# Mutating a minibinder against a KEOPS Pcc1-like subunit

The target is the KEOPS complex Pcc1-like subunit from Methanosarcinaceae.

Target sequence: MDSYSETIIETPDALKLYLSVKPELDRLVTDRSSIEMDVKDYQLIMRVTSDDLISMRSTLNTWYRLVKVASEMISLTSSN

Starting binder: MMRIYFSVWVDGKLKSAAPATIDDNGNPLSQEGKVYFDPDDDYEFEFRFVKEDGSKSAILEFVVKKKQ

Predicted structure:
């Protein structure tokens, strides 16, 4: 089984989100799935390739949570 | 405003796709993604926004269910 996903998060803060989560790419490396991120035109693009749907689900939900935390942090700091 | 587009393919075949929108307060403005399945698949796919207790914004969640 070979699975692939693409998530595009379109927001004015796309670069800030990317820079906030990028360091975790070095920490959360696994052989069962790979994640690639790119940012352009106010879009954060997340591409995940996985050998199975369990790894796909785990990877996607991990990164969605990281993006959520980063988004909340960006919101807190933009009040200045 | 945040727009989220999601697509997943299994063995080259599209299984799910959805757009979603989150307002400036972190509340989802649109509903969960579509459930798309092939009768021959062992799995159904869904993604949705989930807001946990104490959370300031909703989180996107990918759900995989095994058919009986």
């Amino acid at each position: 089984m070979d699975s692939y996903s693409e998530t595009i998060i379109e927001t004015p803060d796309a670069l800030k989100l990317y820079l906030s989560v990028k360091p975790e790419l070095d920490r959360l490396v696994t052989d069962r799935s790979s994640i690639e991120m790119d940012v352009k035109d106010y879009q954060l693009i997340m591409r995940v390739t996985s050998d199975d749907l369990i790894s796909m689900r785990s990877t996607l939900n991990t990164w969605y949570r990281l993006v959520k935390v980063a988004s909340e942090m960006i919101s807190l700091t933009s009040s200045n | 405003m945040m727009r989220i587009y999601f697509s997943v393919w299994v063995d080259g075949k599209l299984k799910s796709a959805a757009p979603a929108t989150i307002d400036d307060n972190g509340n989802p403005l649109s509903q969960e993604g579509k459930v798309y399945f092939d009768p021959d698949d062992d799995y159904e796919f869904e993604f949705r926004f989930v807001k946990e207790d104490g959370s300031k914004s909703a989180i996107l969640e990918f759900v995989v269910k095994k058919k009986q």

Every structure and outcome here is a computed prediction, and none is a lab measurement.

## Round 1: S57->T/A58->L/L60->Y

S57->T/A58->L/L60->Y seems to diminish predicted affinity, so the starting design remains the running best. Binder loop residue S57 hydrogen-bonds to target E72, whereas neither T57 nor L58 keeps a lasting contact. Binder position 60 moves from target Y64 to L53, binder I59 lets go of target Y64 and R65, and binder Y43 leaves target L53. A looser grip on the target's helical face probably explains the drop, though no single mutation can be blamed.

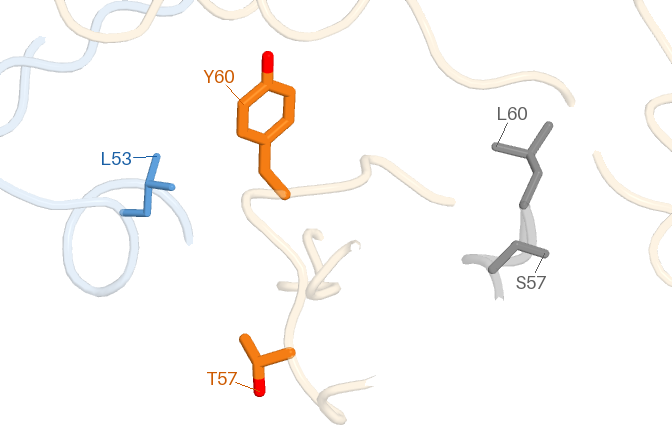
L60->Y and S57->T near target L53, with the old binder overlaid on the new pose, old side chains in gray, new ones in orange and target residues in blue. In every panel, a dashed line is a polar contact in that particular model; the text follows the consensus of the predictions, so the two can differ.

## Round 2: F6->Y/T21->I/F37->V

The modelled interface after F6->Y/T21->I/F37->V is plausibly as stable as before, and the set is not kept. F6, on the binder's first strand, rests against target S5 and L60, while the more polar Y6 only grazes target E6, T7 and Y64. Binder V8 also loses target S5, so this packing appears dispensable. Binder positions 21 and 37 make no regular contact in either form.

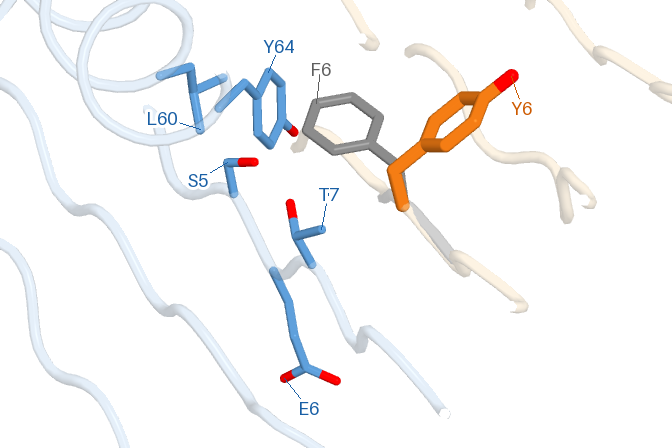
F6->Y beside target S5, E6, T7, L60 and Y64.

## Round 3: F6->L/N27->K

Once F6->L/N27->K is in the sequence, affinity is expected to be unchanged. The smaller leucine leans on target T7 instead of S5 and L60, and binder V8 again loses target S5. Binder loop position 27 stays out of the interface. Position 6 apparently needs no aromatic ring, but without a gain the starting design stays.

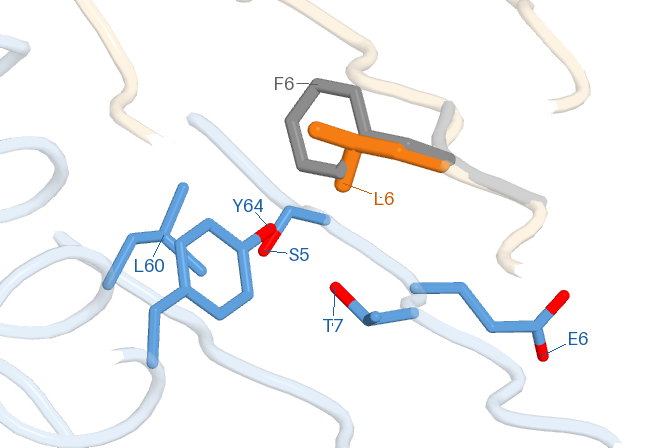
F6->L among target S5, E6, T7, L60 and Y64.

## Round 4: I4->L/A58->Y/L60->R

For I4->L/A58->Y/L60->R, the predicted call is no difference, and nothing carries forward. Each new binder residue does the old one's job: L4 sits against target I9, Y58 brushes target K68, and R60 lies against target Y64. Arginine's long aliphatic stem may be what lets it stand in for leucine.

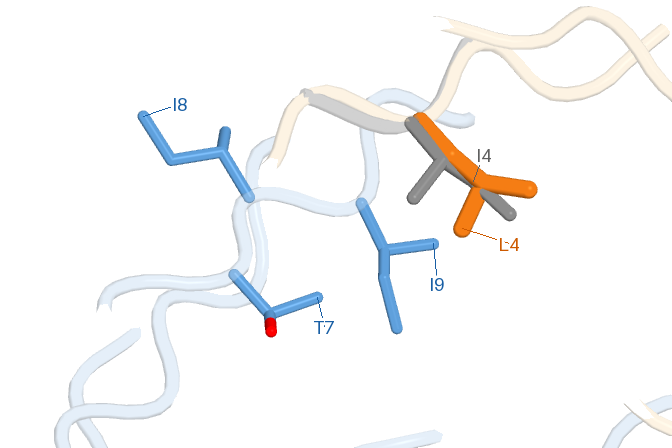
I4->L next to target T7, I8 and I9.

## Round 5: R3->W/F62->Y

R3->W/F62->Y seems to lower computed affinity and is dropped. In the running best, binder R3 pairs its backbone with target E10. F62, on the binder's fifth strand, nestles against target M56, R57 and L60 while its backbone bonds to target N61. The mutant cannot be placed reliably, so its contacts are unknown. A hydroxyl may suit that largely nonpolar patch poorly, but the bulky tryptophan could also be responsible.

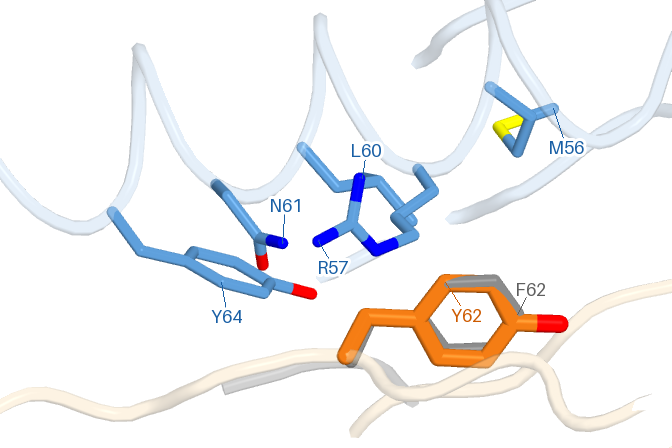
F62->Y with target M56, R57, L60, N61 and Y64.

## Round 6: R3->H/F62->Q/V64->E

The predicted interface after R3->H/F62->Q/V64->E is plausibly far less stable, so the starting design holds. No trustworthy pose emerges. Besides altering the binder residue paired with target E10, the set puts an amide where F62 covers the target helix and a negative charge where V64 meets target L53. Losing that hydrophobic cover is a likely cause.

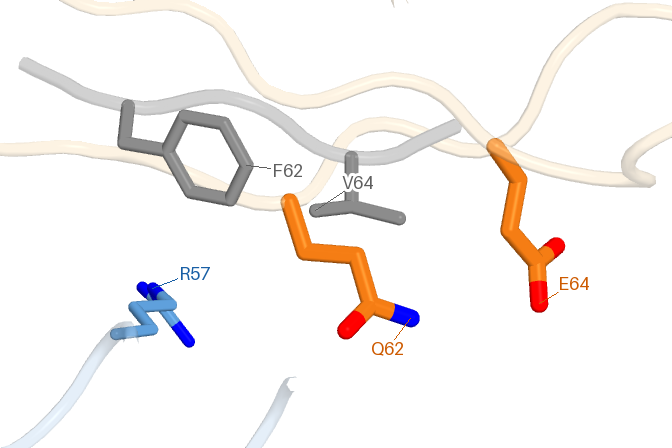
F62->Q and V64->E near target R57, with the old binder overlaid on the new pose.

## Round 7: F6->Y/F45->N/A58->L

With F6->Y/F45->N/A58->L in the sequence, affinity is predicted to be much lower, and the set is discarded. The pose is too uncertain to read contacts from. F6->Y is tolerated in round 2, which casts suspicion on F45->N, a short polar replacement for the fourth-strand ring that covers target L53. However, A58->L also appears in round 1's losing set and cannot be cleared.

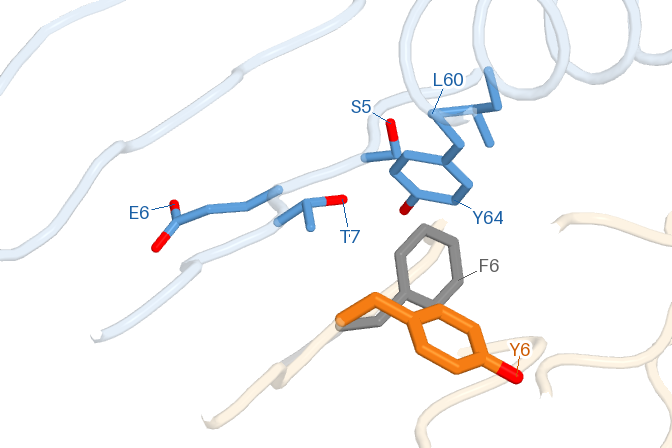
F6->Y shown with target S5, E6, T7, L60 and Y64.

## Round 8: M2->Y/Y5->L/I59->Q

The computed call on M2->Y/Y5->L/I59->Q is no real difference, so the running best stands. Binder position 2 shifts from target I9 to T11. Binder L5 loses the packing against target I8 but retains the backbone hydrogen bond, and binder Q59 keeps target R65 and K68 while giving up Y64. Strand pairing uses main-chain atoms, which may explain the tolerance at position 5.

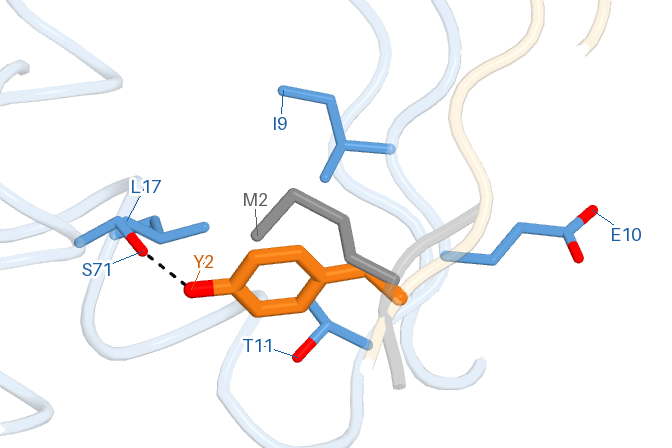
M2->Y near target I9, E10, T11, L17 and S71.

## Round 9: F6->V/S57->Y/I59->T

F6->V/S57->Y/I59->T seems to enhance predicted affinity and becomes the running best. Binder Y57 gives up serine's side-chain hydrogen bond to target E72, keeps the backbone one, and spreads across target K68, S71, E72 and S75. Binder T59 trades packing on target Y64 and R65 for a hydrogen bond to the Y64 backbone, still touching K68, and binder K56 gains a bond to target S75.

Binder V6 settles on target T7 instead of S5 and L60, and binder V8 loses target S5. Since a similar shift is neutral in round 3, broader coverage of the helix is the likelier source of the gain.

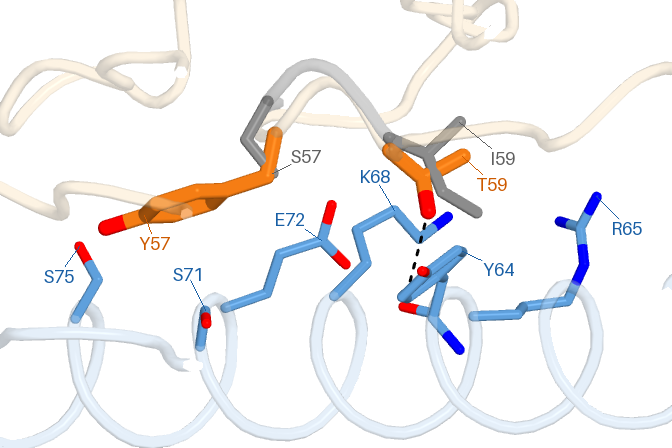
S57->Y and I59->T along target Y64, R65, K68, S71, E72 and S75.

## Round 10: V8->L/G33->Q/D42->P

After V8->L/G33->Q/D42->P, the modelled interface is plausibly more stable, and all three carry forward. Binder V8 only skims target Y4, S5 and L60, but the longer L8 reaches target M56, a good hydrophobic match. Binder Q33 and P42 have no steady partner on the target, though proline might stiffen its loop. The gain comes despite losing binder E52's salt bridge to target R65 and binder T59's bond to target Y64.

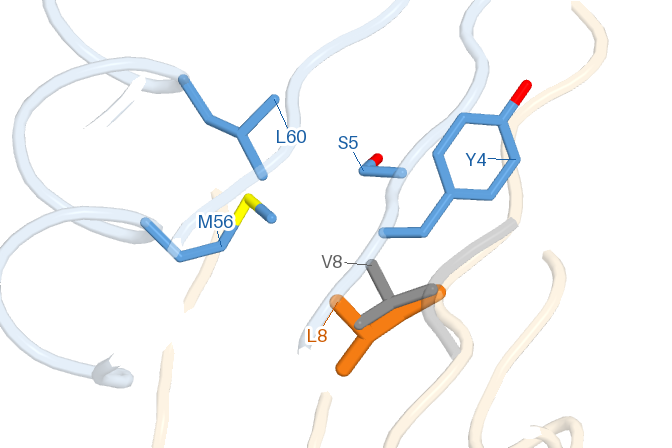
V8->L beside target Y4, S5, M56 and L60.

## Round 11: F45->Y/L60->P

Once F45->Y/L60->P is in place, affinity is expected to be higher, making this the running best. Binder Y45 still covers target L53, preserving the ring that asparagine removes in round 7, and binder P60 still rests on target Y64. The partners are the same, so the contacts do not explain the improvement.

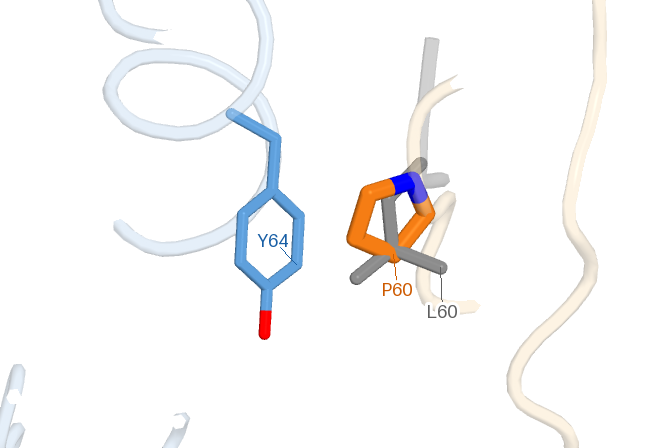
L60->P against target Y64.

## Round 12: S7->R/Y36->F/D38->E

For S7->R/Y36->F/D38->E, the predicted call is worse, and the round 11 design stays. Binder R7 keeps the backbone pairing with target E6 but lacks S7's hydrogen bond to target S5. Binder loop positions 36 and 38 make no lasting contact before or after. The cost could come from the missing bond or from effects within the binder's own fold.

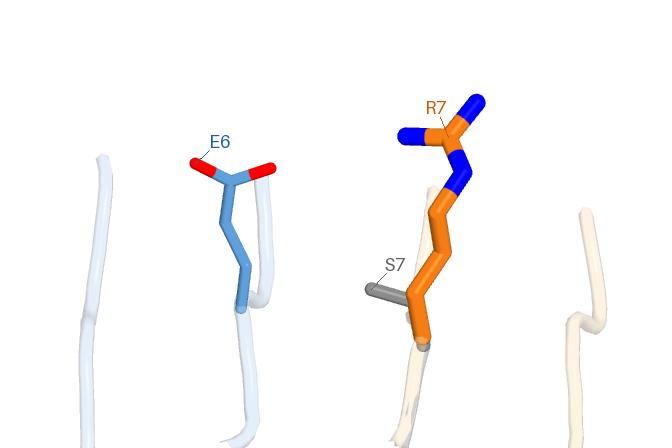
S7->R next to target E6.

## Round 13: S7->R/S16->L/P19->V/A58->P

S7->R/S16->L/P19->V/A58->P seems to raise computed affinity, and the whole set joins the running best. Binder R7 loses the same bond as in round 12, so that loss is not decisive by itself. Binder L16 and V19 stay off the target, and P58 just grazes target K68.

Elsewhere, binder Y43, K56 and T59 gain packing on target M1, S75 and Y64 respectively, while binder V6 leaves target T7 and binder L8 leaves target M56. This suggests a subtle reseating that cannot be assigned to one mutation.

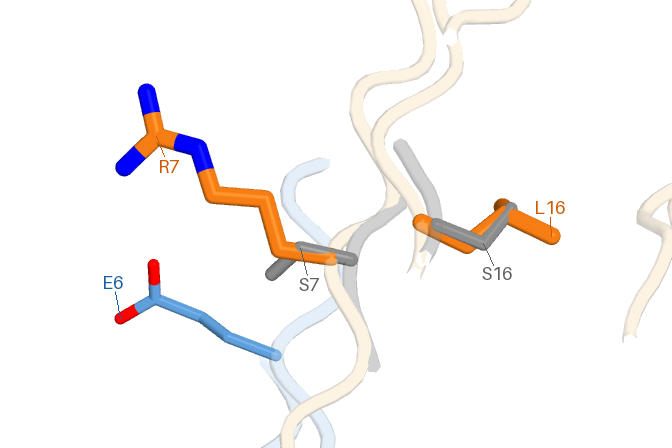
S7->R and S16->L with target E6.

## Round 14: Y5->R/Y45->F/E61->L

The predicted interface after Y5->R/Y45->F/E61->L is plausibly less stable, so the set is dropped. Binder R5 keeps its backbone bond to target I8 but loses tyrosine's packing there. Binder F45 still covers target L53, and L61 now presses on target N61.

Binder V6 and L8 regain their partners and binder E52 forms a salt bridge with target K68, but binder F47, K56 and F62 lose packing on target L60, S75 and M56 respectively. Those losses may outweigh the gains.

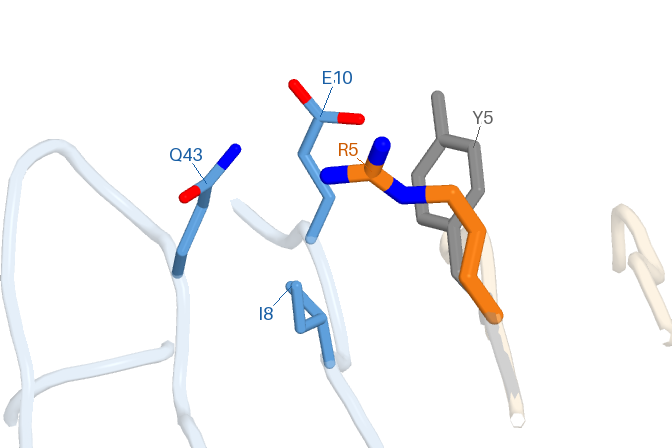
Y5->R near target I8, E10 and Q43.

## Round 15: V6->L

With V6->L in the sequence, affinity is predicted to be about unchanged, and valine stays. Binder V6 lightly touches target E6, T7 and Y64, and leucine adds only glancing contact with target S5 and L60. Binder F47 loses target L60 and binder T59 loses target Y64 and K68, at no evident cost. Extra bulk at position 6 appears to buy nothing.

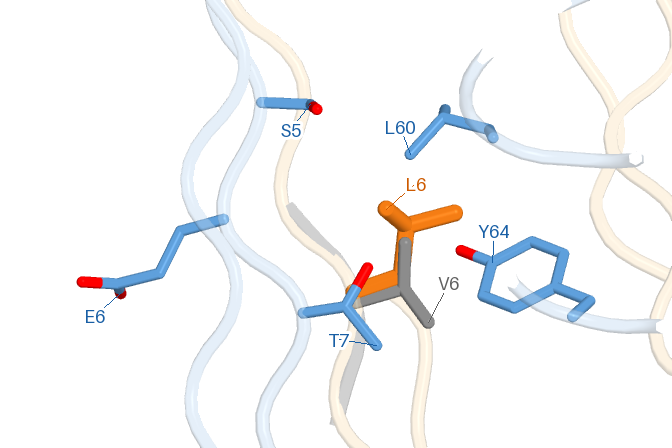
V6->L among target S5, E6, T7, L60 and Y64.

## Round 16: F49->L

The computed call on F49->L is better, and it enters the running best. This lone mutation earns the credit, yet neither side chain at this fourth-strand position steadily touches the target. Binder E52 gains a salt bridge to target K68, while binder F47 and T59 lose the same packing as in round 15. The effect is presumably indirect, perhaps through repacking that repositions the loop carrying E52.

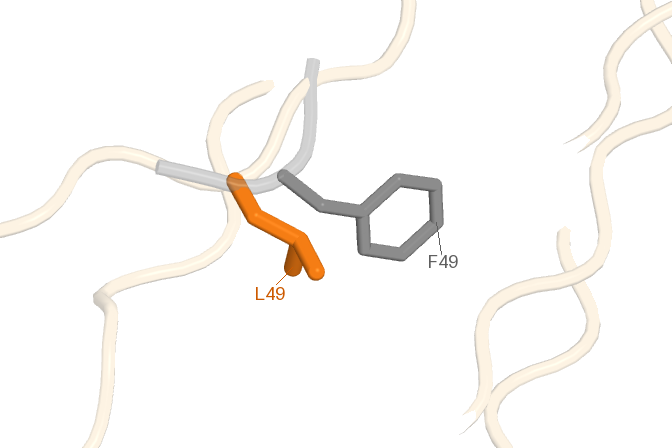
F49->L, with no target residue close enough to draw.

## Round 17: V6->F/Y36->F/Y57->T/T59->V

V6->F/Y36->F/Y57->T/T59->V seems to leave predicted affinity intact and is not adopted. Binder T57 hydrogen-bonds to target E72 but gives up tyrosine's broad packing. In return, binder V59 lies against target Y64, R65 and K68, and binder F6 recovers target S5 and L60. Binder position 36 remains uninvolved. Among other shifts, binder S55 gains a bond to target E72 and binder E52 loses its bridge to target K68, so the trades may roughly cancel.

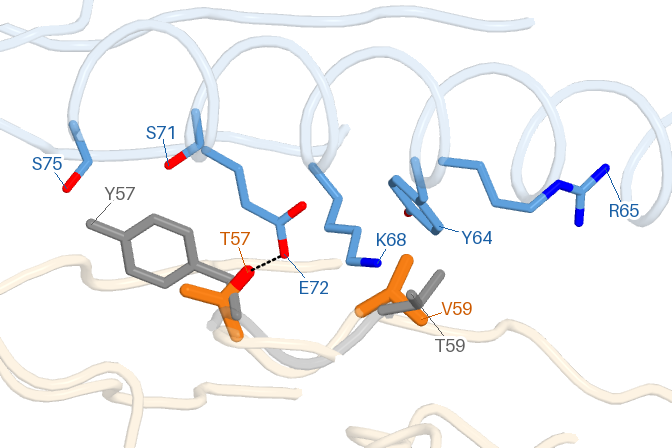
Y57->T and T59->V along target Y64, R65, K68, S71, E72 and S75.

## Round 18: M2->L/R3->E/V6->A/Y43->V

After M2->L/R3->E/V6->A/Y43->V, the modelled interface is plausibly much less stable, and the set is rejected. Binder E3 keeps the backbone pairing but brings a negative charge close to target E10. Binder V43 loses tyrosine's hold on target M1 and L53, binder L2 moves from target I9 to T11, and A6 stays marginal. The pose shifts, and binder E52 and S55 both lose target K68. Charge repulsion and the missing ring are the most plausible causes, though neither is isolated.

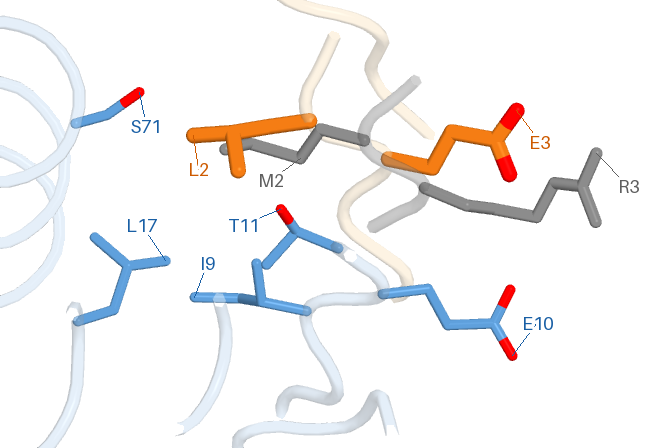
M2->L and R3->E near target I9, E10, T11, L17 and S71.

## Round 19: V6->L/L8->V/P60->L

Once V6->L/L8->V/P60->L is in the sequence, expected affinity is about the same, so the running best stands. Binder V8 no longer reaches target M56, binder L6 makes only light contact, and binder L60 rests on target Y64 as proline does. A new hydrogen bond from binder T59 to target K68 may compensate. Neither L8 nor P60 looks essential here, although both come from winning sets.

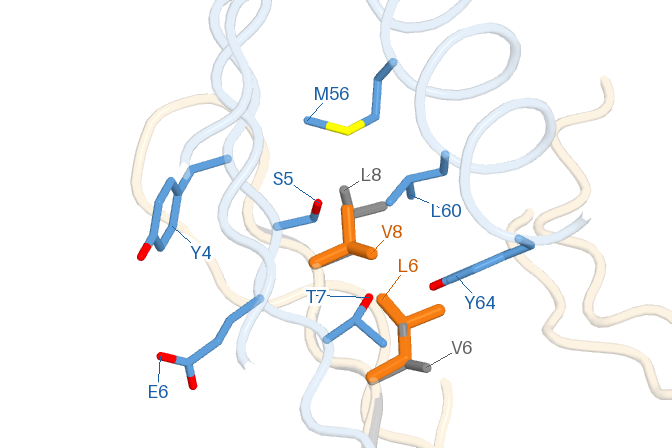
V6->L and L8->V with target Y4, S5, E6, T7, M56, L60 and Y64.

## The overall best design

The round 16 design is the overall best, predicted to be far better than the start and with a confidently modelled interface. It carries F6->V/S7->R/V8->L/S16->L/P19->V/G33->Q/D42->P/F45->Y/F49->L/S57->Y/A58->P/I59->T/L60->P.

Final binder: MMRIYVRLWVDGKLKLAAVATIDDNGNPLSQEQKVYFDPDDPYEYEFRLVKEDGSKYPTPEFVVKKKQ

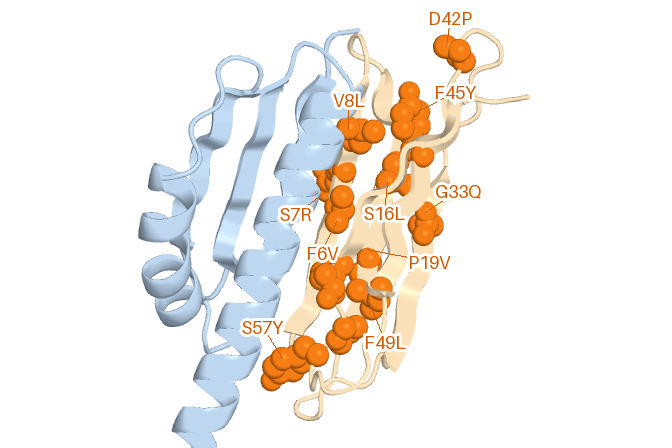
The whole final complex, with the target in pale blue, the binder in pale orange and side chains that differ from the start as orange spheres.

## What this target wants from a binder

The predictions favor a binder strand that pairs with the target's first strand, with binder positions 3, 5, 7, 9 and 11 bonding backbone to backbone with target E10, I8, E6, Y4 and D2. Nonpolar or aromatic side chains add packing: binder M2 and I4 on target I9, binder Y5 on target I8, binder L8 on target M56 and binder W9 on target Y4. Position 6 is permissive, accepting F, Y, L or V.

Against the helical face, they favor aromatics at binder positions 43 and 45 and valine at 64 around target L53, with binder F62 on target R57 and L60. Farther along, the chemistry is mixed. Binder position 60 needs aliphatic surface for target Y64, acidic binder E52 complements target R65 and K68, and binder K56 and Y57 combine packing with hydrogen bonds around target E72 and S75. Residues outside the interface count too, as F49->L shows.

The predictions disfavor sets that put polar or charged side chains in place of the rings at binder positions 45 and 62 or the valine at 64, with tyrosine accepted at 45. They also disfavor the set that shrinks binder Y43 and places an acid beside target E10. These warnings all come from combined mutations, so each individual cause remains an inference.